# Side-chain changes in a nanobody designed against RsfS

Target, ribosomal silencing factor RsfS from Alphaproteobacteria: MPKKKLITIIKDCLEEMKAQDTVILDIKDKSSIADYMVVSSGTSTRHVSSIADKIQRTLKTSSCKNIKVEGLQNCDWVLIDALDVIVNIFKPEVREFYMIEKIWSENLVLDTKKSLGT

Starting nanobody (VHH): EVQLVESGGGLVQAGGSLRLFCAASGFKNRIPAESWLRQAPGKRREWVALILGRRITLYADSVKDRFTISRDNAKNTVSLQMNSLKPEDTAIYFCARLEPTDTDDDYDYGVYWGQGTQVTVSS

A model of the two together, with the target as the first chain:
Amino acid sequence: MPKKKLITIIKDCLEEMKAQDTVILDIKDKSSIADYMVVSSGTSTRHVSSIADKIQRTLKTSSCKNIKVEGLQNCDWVLIDALDVIVNIFKPEVREFYMIEKIWSENLVLDTKKSLGT
Amino acid sequence: EVQLVESGGGLVQAGGSLRLFCAASGFKNRIPAESWLRQAPGKRREWVALILGRRITLYADSVKDRFTISRDNAKNTVSLQMNSLKPEDTAIYFCARLEPTDTDDDYDYGVYWGQGTQVTVSS
């Protein structure tokens, strides 16, 4: 039986769950951490939670071991470390602040438009 | 109360090393990332390094292979080991993270960082 690639499984989950603004970065030549960095958004903490749950359940049924998940407590940013693929599911405000897809591909200058506590 | 405290800065000659530390307290939301930024005089603040979860590290191209970010969960600290320092690395270094300002699904975020720690690299 042909094996479905991990990145394809994750991409299908994101599409099924209507995740927004998905970016897939091929980082094989840039890092030994993983093959792909995936960045996507949910519209609410519940949507982020649902996307993350779908990915976790689907990867378990696909015999993917050693999945590490962080951020499920609040679901503002869920990190799914599936070794070869790193998945980040954000609320848009958190994604905009970190801009991690741009850091990975080029240097960034942080724009601090939001008011900060002093 | 939310607090970030940077330490470990100082004056060092080019080619030298420094280790910065960021201690965080009072945060109730645990976003799986901590970051270091820096601001040189007259320049905008820029991303330097980011640690995601347990093992994923990201670096600006200008510091790649010279700087190492790491997390000590027992001490609730993040550190930045800076090797092969150049005069261009002179800046105030800040650690930063987000914290929600309320508890609802439609809440705003506050960006928190400390006072910063000065790193000065002489030629």

In the starting model, the nanobody's CDR1 and CDR2 loops covered a hydrophobic patch of target strand residues, including W77, L79 and I86, bordered by acidic E70, D76 and D81. CDR2, CDR3 and the framework also met target helix residues F97, Y98, I103 and W104. Numbering is sequential along each chain and follows no antibody scheme.

All structures and binding effects here were computed and would need to be confirmed by experiment. Each variant was made from the baseline, the best design up to that point.

## L50G, D105M and D106E

Together, L50G, D105M and D106E were predicted to be neutral, and the starting design remained the baseline. Glycine at CDR2 position 50 lost the leucine's contact with target Y98 and I100. In CDR3, M105 lost the hydrogen bonds to target T45 and K91, and E106 found no lasting partner.

The binder shifted, bringing its R30 into a salt bridge with target D76 and its I31 against target E70 and G71, while its N29 left target N74 and its P32 left target W77. These gains and losses may have cancelled.

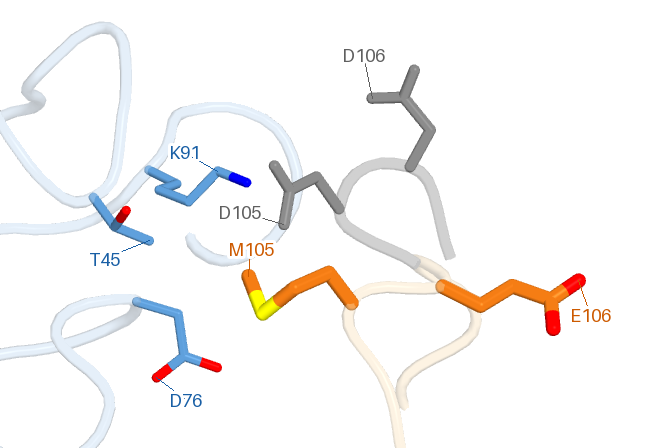
D105M and D106E near target T45, D76 and K91, with the earlier binder overlaid on the new pose (old side chains gray, new ones orange, target residues blue). Throughout, dashed lines are the polar contacts of just the one model drawn; the text follows the consensus of the predictions, so the two can differ.

## P100D

P100D lowered predicted affinity and was not kept. This CDR3 proline had only grazed target D76, and the variant could not be placed reliably on the target. Aspartate may have repelled D76, or the loop may have needed proline's rigidity.

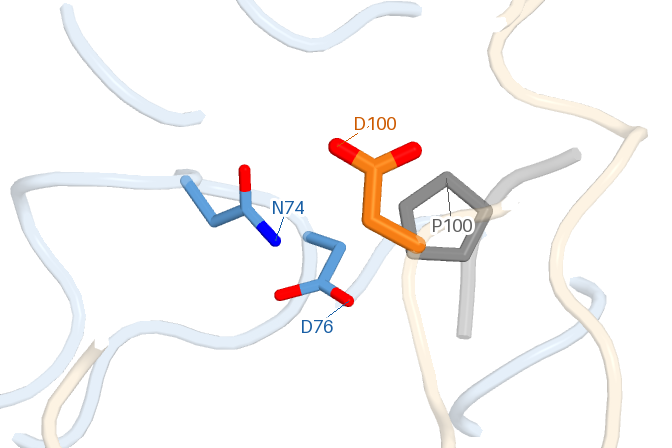
P100D beside target N74 and D76.

## S35T, L52D and R54E

The variant carrying S35T, L52D and R54E was a much poorer predicted binder and was discarded. In the baseline, binder S35 lightly touched target Y98, CDR2 residue L52 rested on target W77, and binder R54 formed a backbone hydrogen bond with target E70. No dependable binding geometry emerged. Placing acids beside an aromatic ring and a glutamate was plausibly unfavorable, although no change was tested alone.

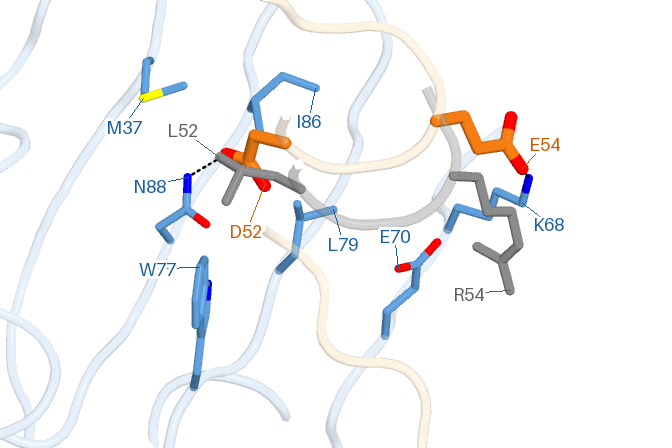
L52D and R54E with nearby target residues, including K68, E70, W77 and L79.

## S35N, L52W and Y59G

With S35N, L52W and Y59G, the modelled interaction got weaker, so the baseline stood. Binder S35 and Y59 had made only marginal contact with target Y98 and I103, respectively. Tryptophan kept position 52 hydrophobic but may have been too bulky beside target W77, and glycine may have loosened CDR2. The variant's placement was too uncertain to separate these possibilities.

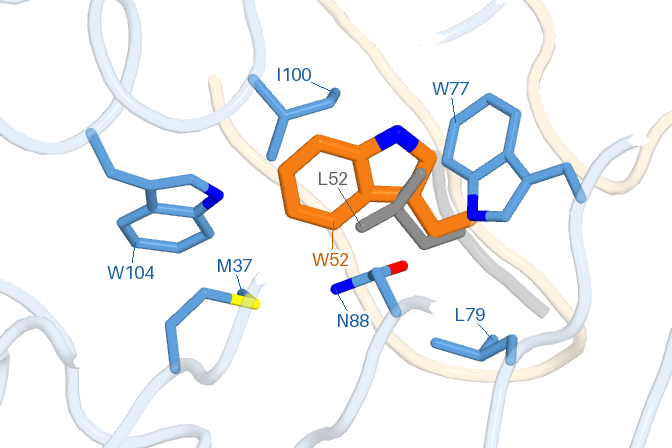
L52W among target residues including M37, W77, L79 and W104.

## P32L

P32L was predicted to be strongly deleterious and was rejected. The CDR1 proline had lain against target W77 and L79, whereas the leucine variant had no well-defined position on the target. Since leucine is also hydrophobic, proline's compact shape or its restraint of the backbone probably mattered.

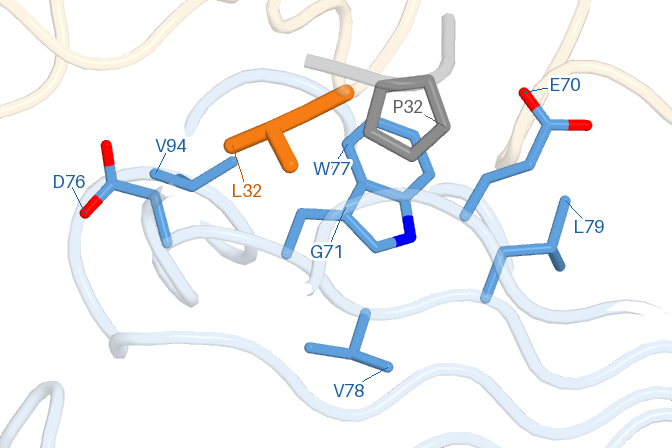
P32L overlaid on the baseline pose, near target E70, W77 and L79.

## R55W

Predicted affinity fell sharply with R55W, which was not adopted. From CDR2, R55 had formed a salt bridge with target D81 and hydrogen bonds to the backbone of target I33 and L83. The new complex could not be modelled with confidence, but tryptophan lacks the charge and the spread of hydrogen-bond donors that supported this network.

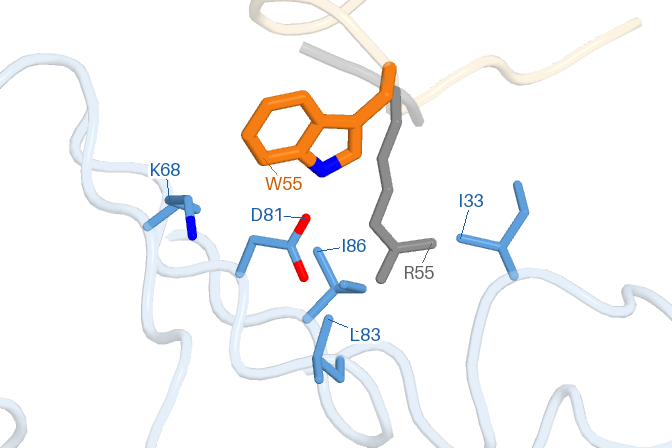
R55W superimposed on the baseline pose, with target I33, D81 and L83.

## P32L, R54G and Y109L

Combining P32L, R54G and Y109L gave much lower predicted affinity, and the baseline was retained. Binder R54 had bonded to target E70, while Y109 in CDR3 had contacted target E93 and V94 and hydrogen-bonded to D76 and K114. The variant's contacts were unresolved. Because P32L alone had been strongly deleterious, this result said little about the other changes.

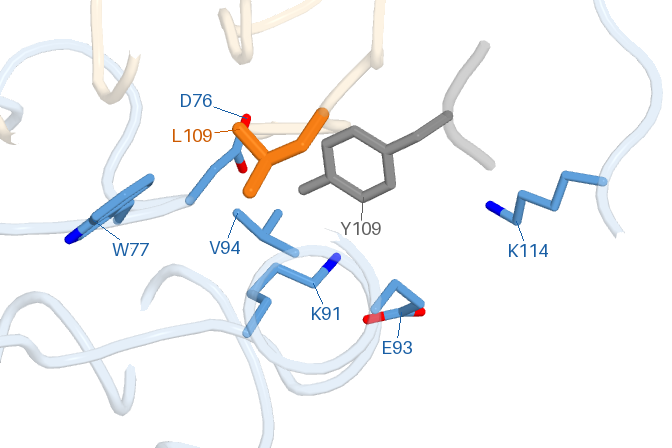
Y109L laid over the baseline pose, near target D76, E93, V94 and K114.

## R30I, I56F and D105H

R30I, I56F and D105H produced a poorer predicted binder and were dropped. Binder R30 had only brushed target N74, and binder D105 had bonded to target T45 and K91. I56 in CDR2 had nestled among target I33, L79, D81 and I86. Phenylalanine may have crowded that site, but without a trustworthy pose or separate tests the cause stayed open.

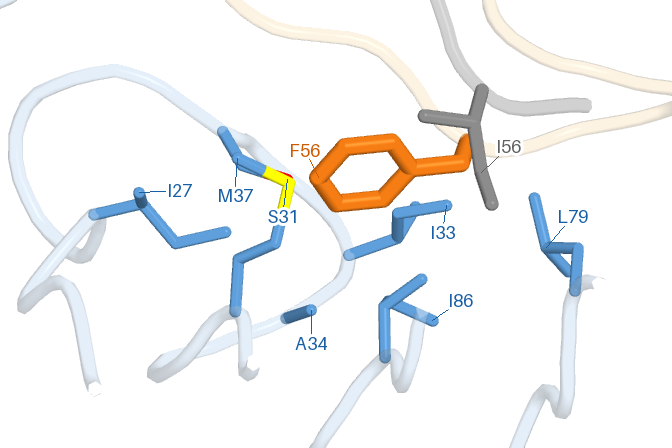
I56F facing target I33, M37, L79 and I86.

## R55T

R55T made the modelled interaction much weaker and was set aside. No convincing arrangement of the complex was found. Threonine can form hydrogen bonds, but it is uncharged and was probably too short to reach target D81 and the neighboring backbone as arginine had.

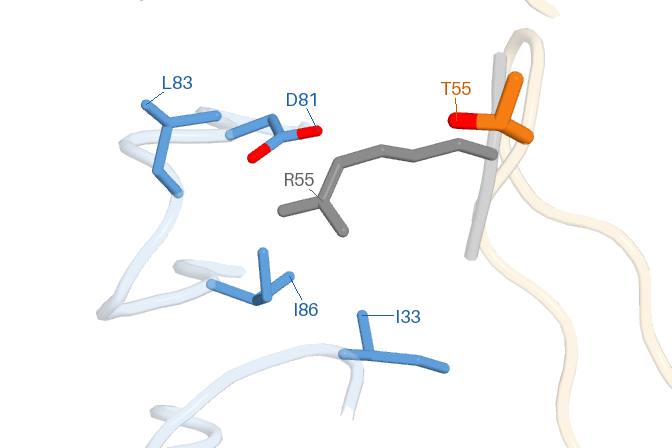
R55T overlaid on the baseline pose beside target I33, D81, L83 and I86.

## P32A, T57I and D105T

Predicted affinity was far lower with P32A, T57I and D105T, and none was carried forward. The changes replaced the proline against target W77 and L79, a threonine at the edge of target I33, and the aspartate bonded to target T45. The binding mode became uncertain. The outcome fitted a need for proline at position 32, though it did not isolate that change.

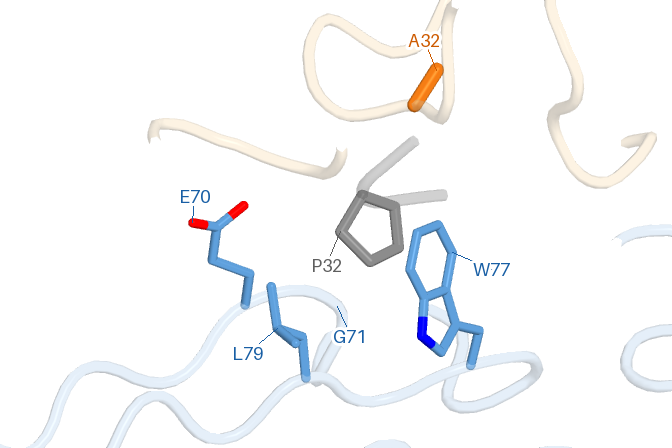
P32A next to target E70, G71, W77 and L79.

## R55D

R55D was predicted to be highly deleterious, leaving the baseline unchanged. The variant could not be positioned reliably, but aspartate would be expected to repel target D81, the arginine's former partner. Large losses with aromatic, small polar and acidic replacements suggested that this position needed arginine's reach and positive charge.

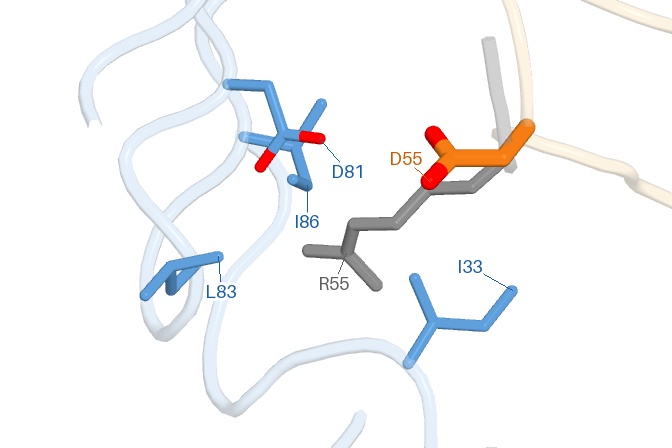
R55D placed on the baseline pose with target I33, D81, L83 and I86.

## I31Y, A33V and T57V

I31Y, A33V and T57V together caused a steep fall in predicted affinity and were not retained. Binder I31 and A33 had both leaned on target W77, while binder T57 had made little contact. Larger side chains may have stopped CDR1 from fitting against the tryptophan, although the variant yielded no clear pose to support this.

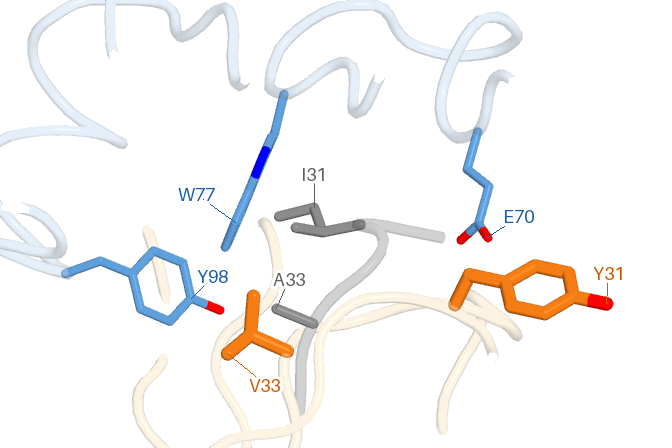
I31Y and A33V around target E70, W77 and Y98.

## I31V, Y107S and Y109Q

With I31V, Y107S and Y109Q, predicted affinity rose, and this variant became the baseline. V31 kept the isoleucine's contact with target W77 and also reached E70 and L79. In CDR3, both tyrosine hydrogen bonds to target D76 disappeared: S107 had no stable partner, and Q109 only skimmed target F97 and K113.

As the binder shifted, its W47 met target W104, its L50 met target I103, and its T57 gained a backbone hydrogen bond with target S31. Binder N29 and P32 lost contact with target N74 and W77, respectively. Smaller side chains may have allowed better overall seating, but no single change could be credited.

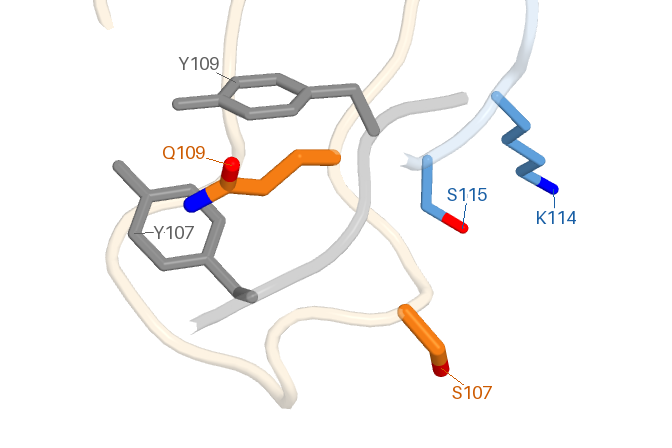
Y107S and Y109Q near target K114 and S115, with the earlier binder overlaid on the new pose.

## V111D

The modelled interaction got weaker with V111D, so valine was kept. This CDR3 residue had rested against target F97, whereas the aspartate made only glancing contact with the target's L110 and D111. Binder L98 also lost its backbone hydrogen bond to target Y98, and binder P100 lost contact with the same tyrosine. A charge beside this aromatic surface probably displaced the adjoining loop.

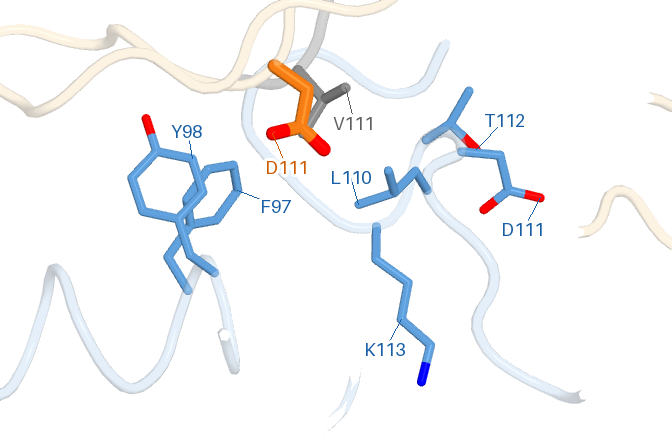
Binder change V111D with target F97, Y98, L110 and D111.

## I56V

I56V was predicted to be beneficial and was carried forward. In the current baseline, binder I56 contacted target I33 and I86; valine kept both and added L79. Being slightly smaller, yet still branched and hydrophobic, it may have let CDR2 settle closer to the strands.

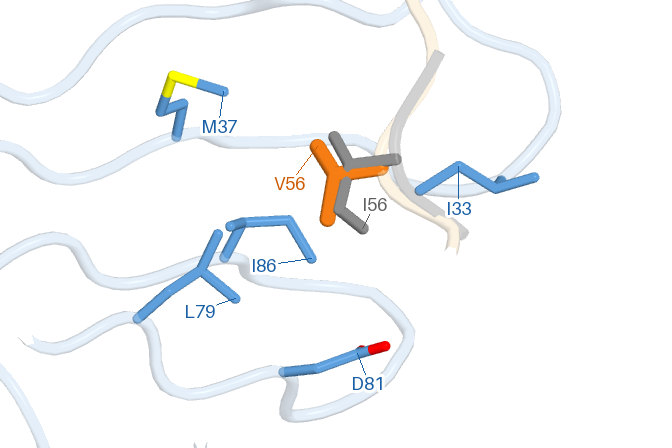
I56V among target I33, M37, L79, D81 and I86.

## The resulting design

The best design combined I31V, I56V, Y107S and Y109Q. It was a much better predicted binder than the starting nanobody, and its interface was modelled with moderate confidence.

Final nanobody: EVQLVESGGGLVQAGGSLRLFCAASGFKNRVPAESWLRQAPGKRREWVALILGRRVTLYADSVKDRFTISRDNAKNTVSLQMNSLKPEDTAIYFCARLEPTDTDDDSDQGVYWGQGTQVTVSS

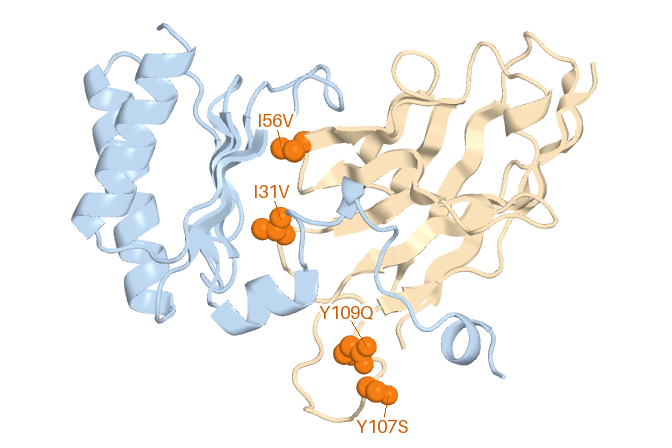
The whole final complex, with the target pale blue, the binder pale orange and side chains that differ from the start as orange spheres.

## What the predictions favored

The predictions favored compact hydrophobic side chains over the target's strands: binder V31, A33 and L52 around target W77, and binder V56 against target I33, L79 and I86. They also favored arginine at binder position 55, paired with target D81, and proline at 32, perhaps for loop shape, since its contact with W77 proved dispensable. On the helices, binder W47, L50 and L58 covered target I103 and W104, while binder L98 and P100 covered target F97 and Y98. The tyrosines at binder positions 107 and 109 were not required, at least alongside V31.

The predictions argued against replacing binder R55 or P32 and against aspartate at 100 or 111. Less directly, because these changes came in combinations, they also disfavored bulkier residues at 31, 33, 52 and 56 and acids at 52 and 54.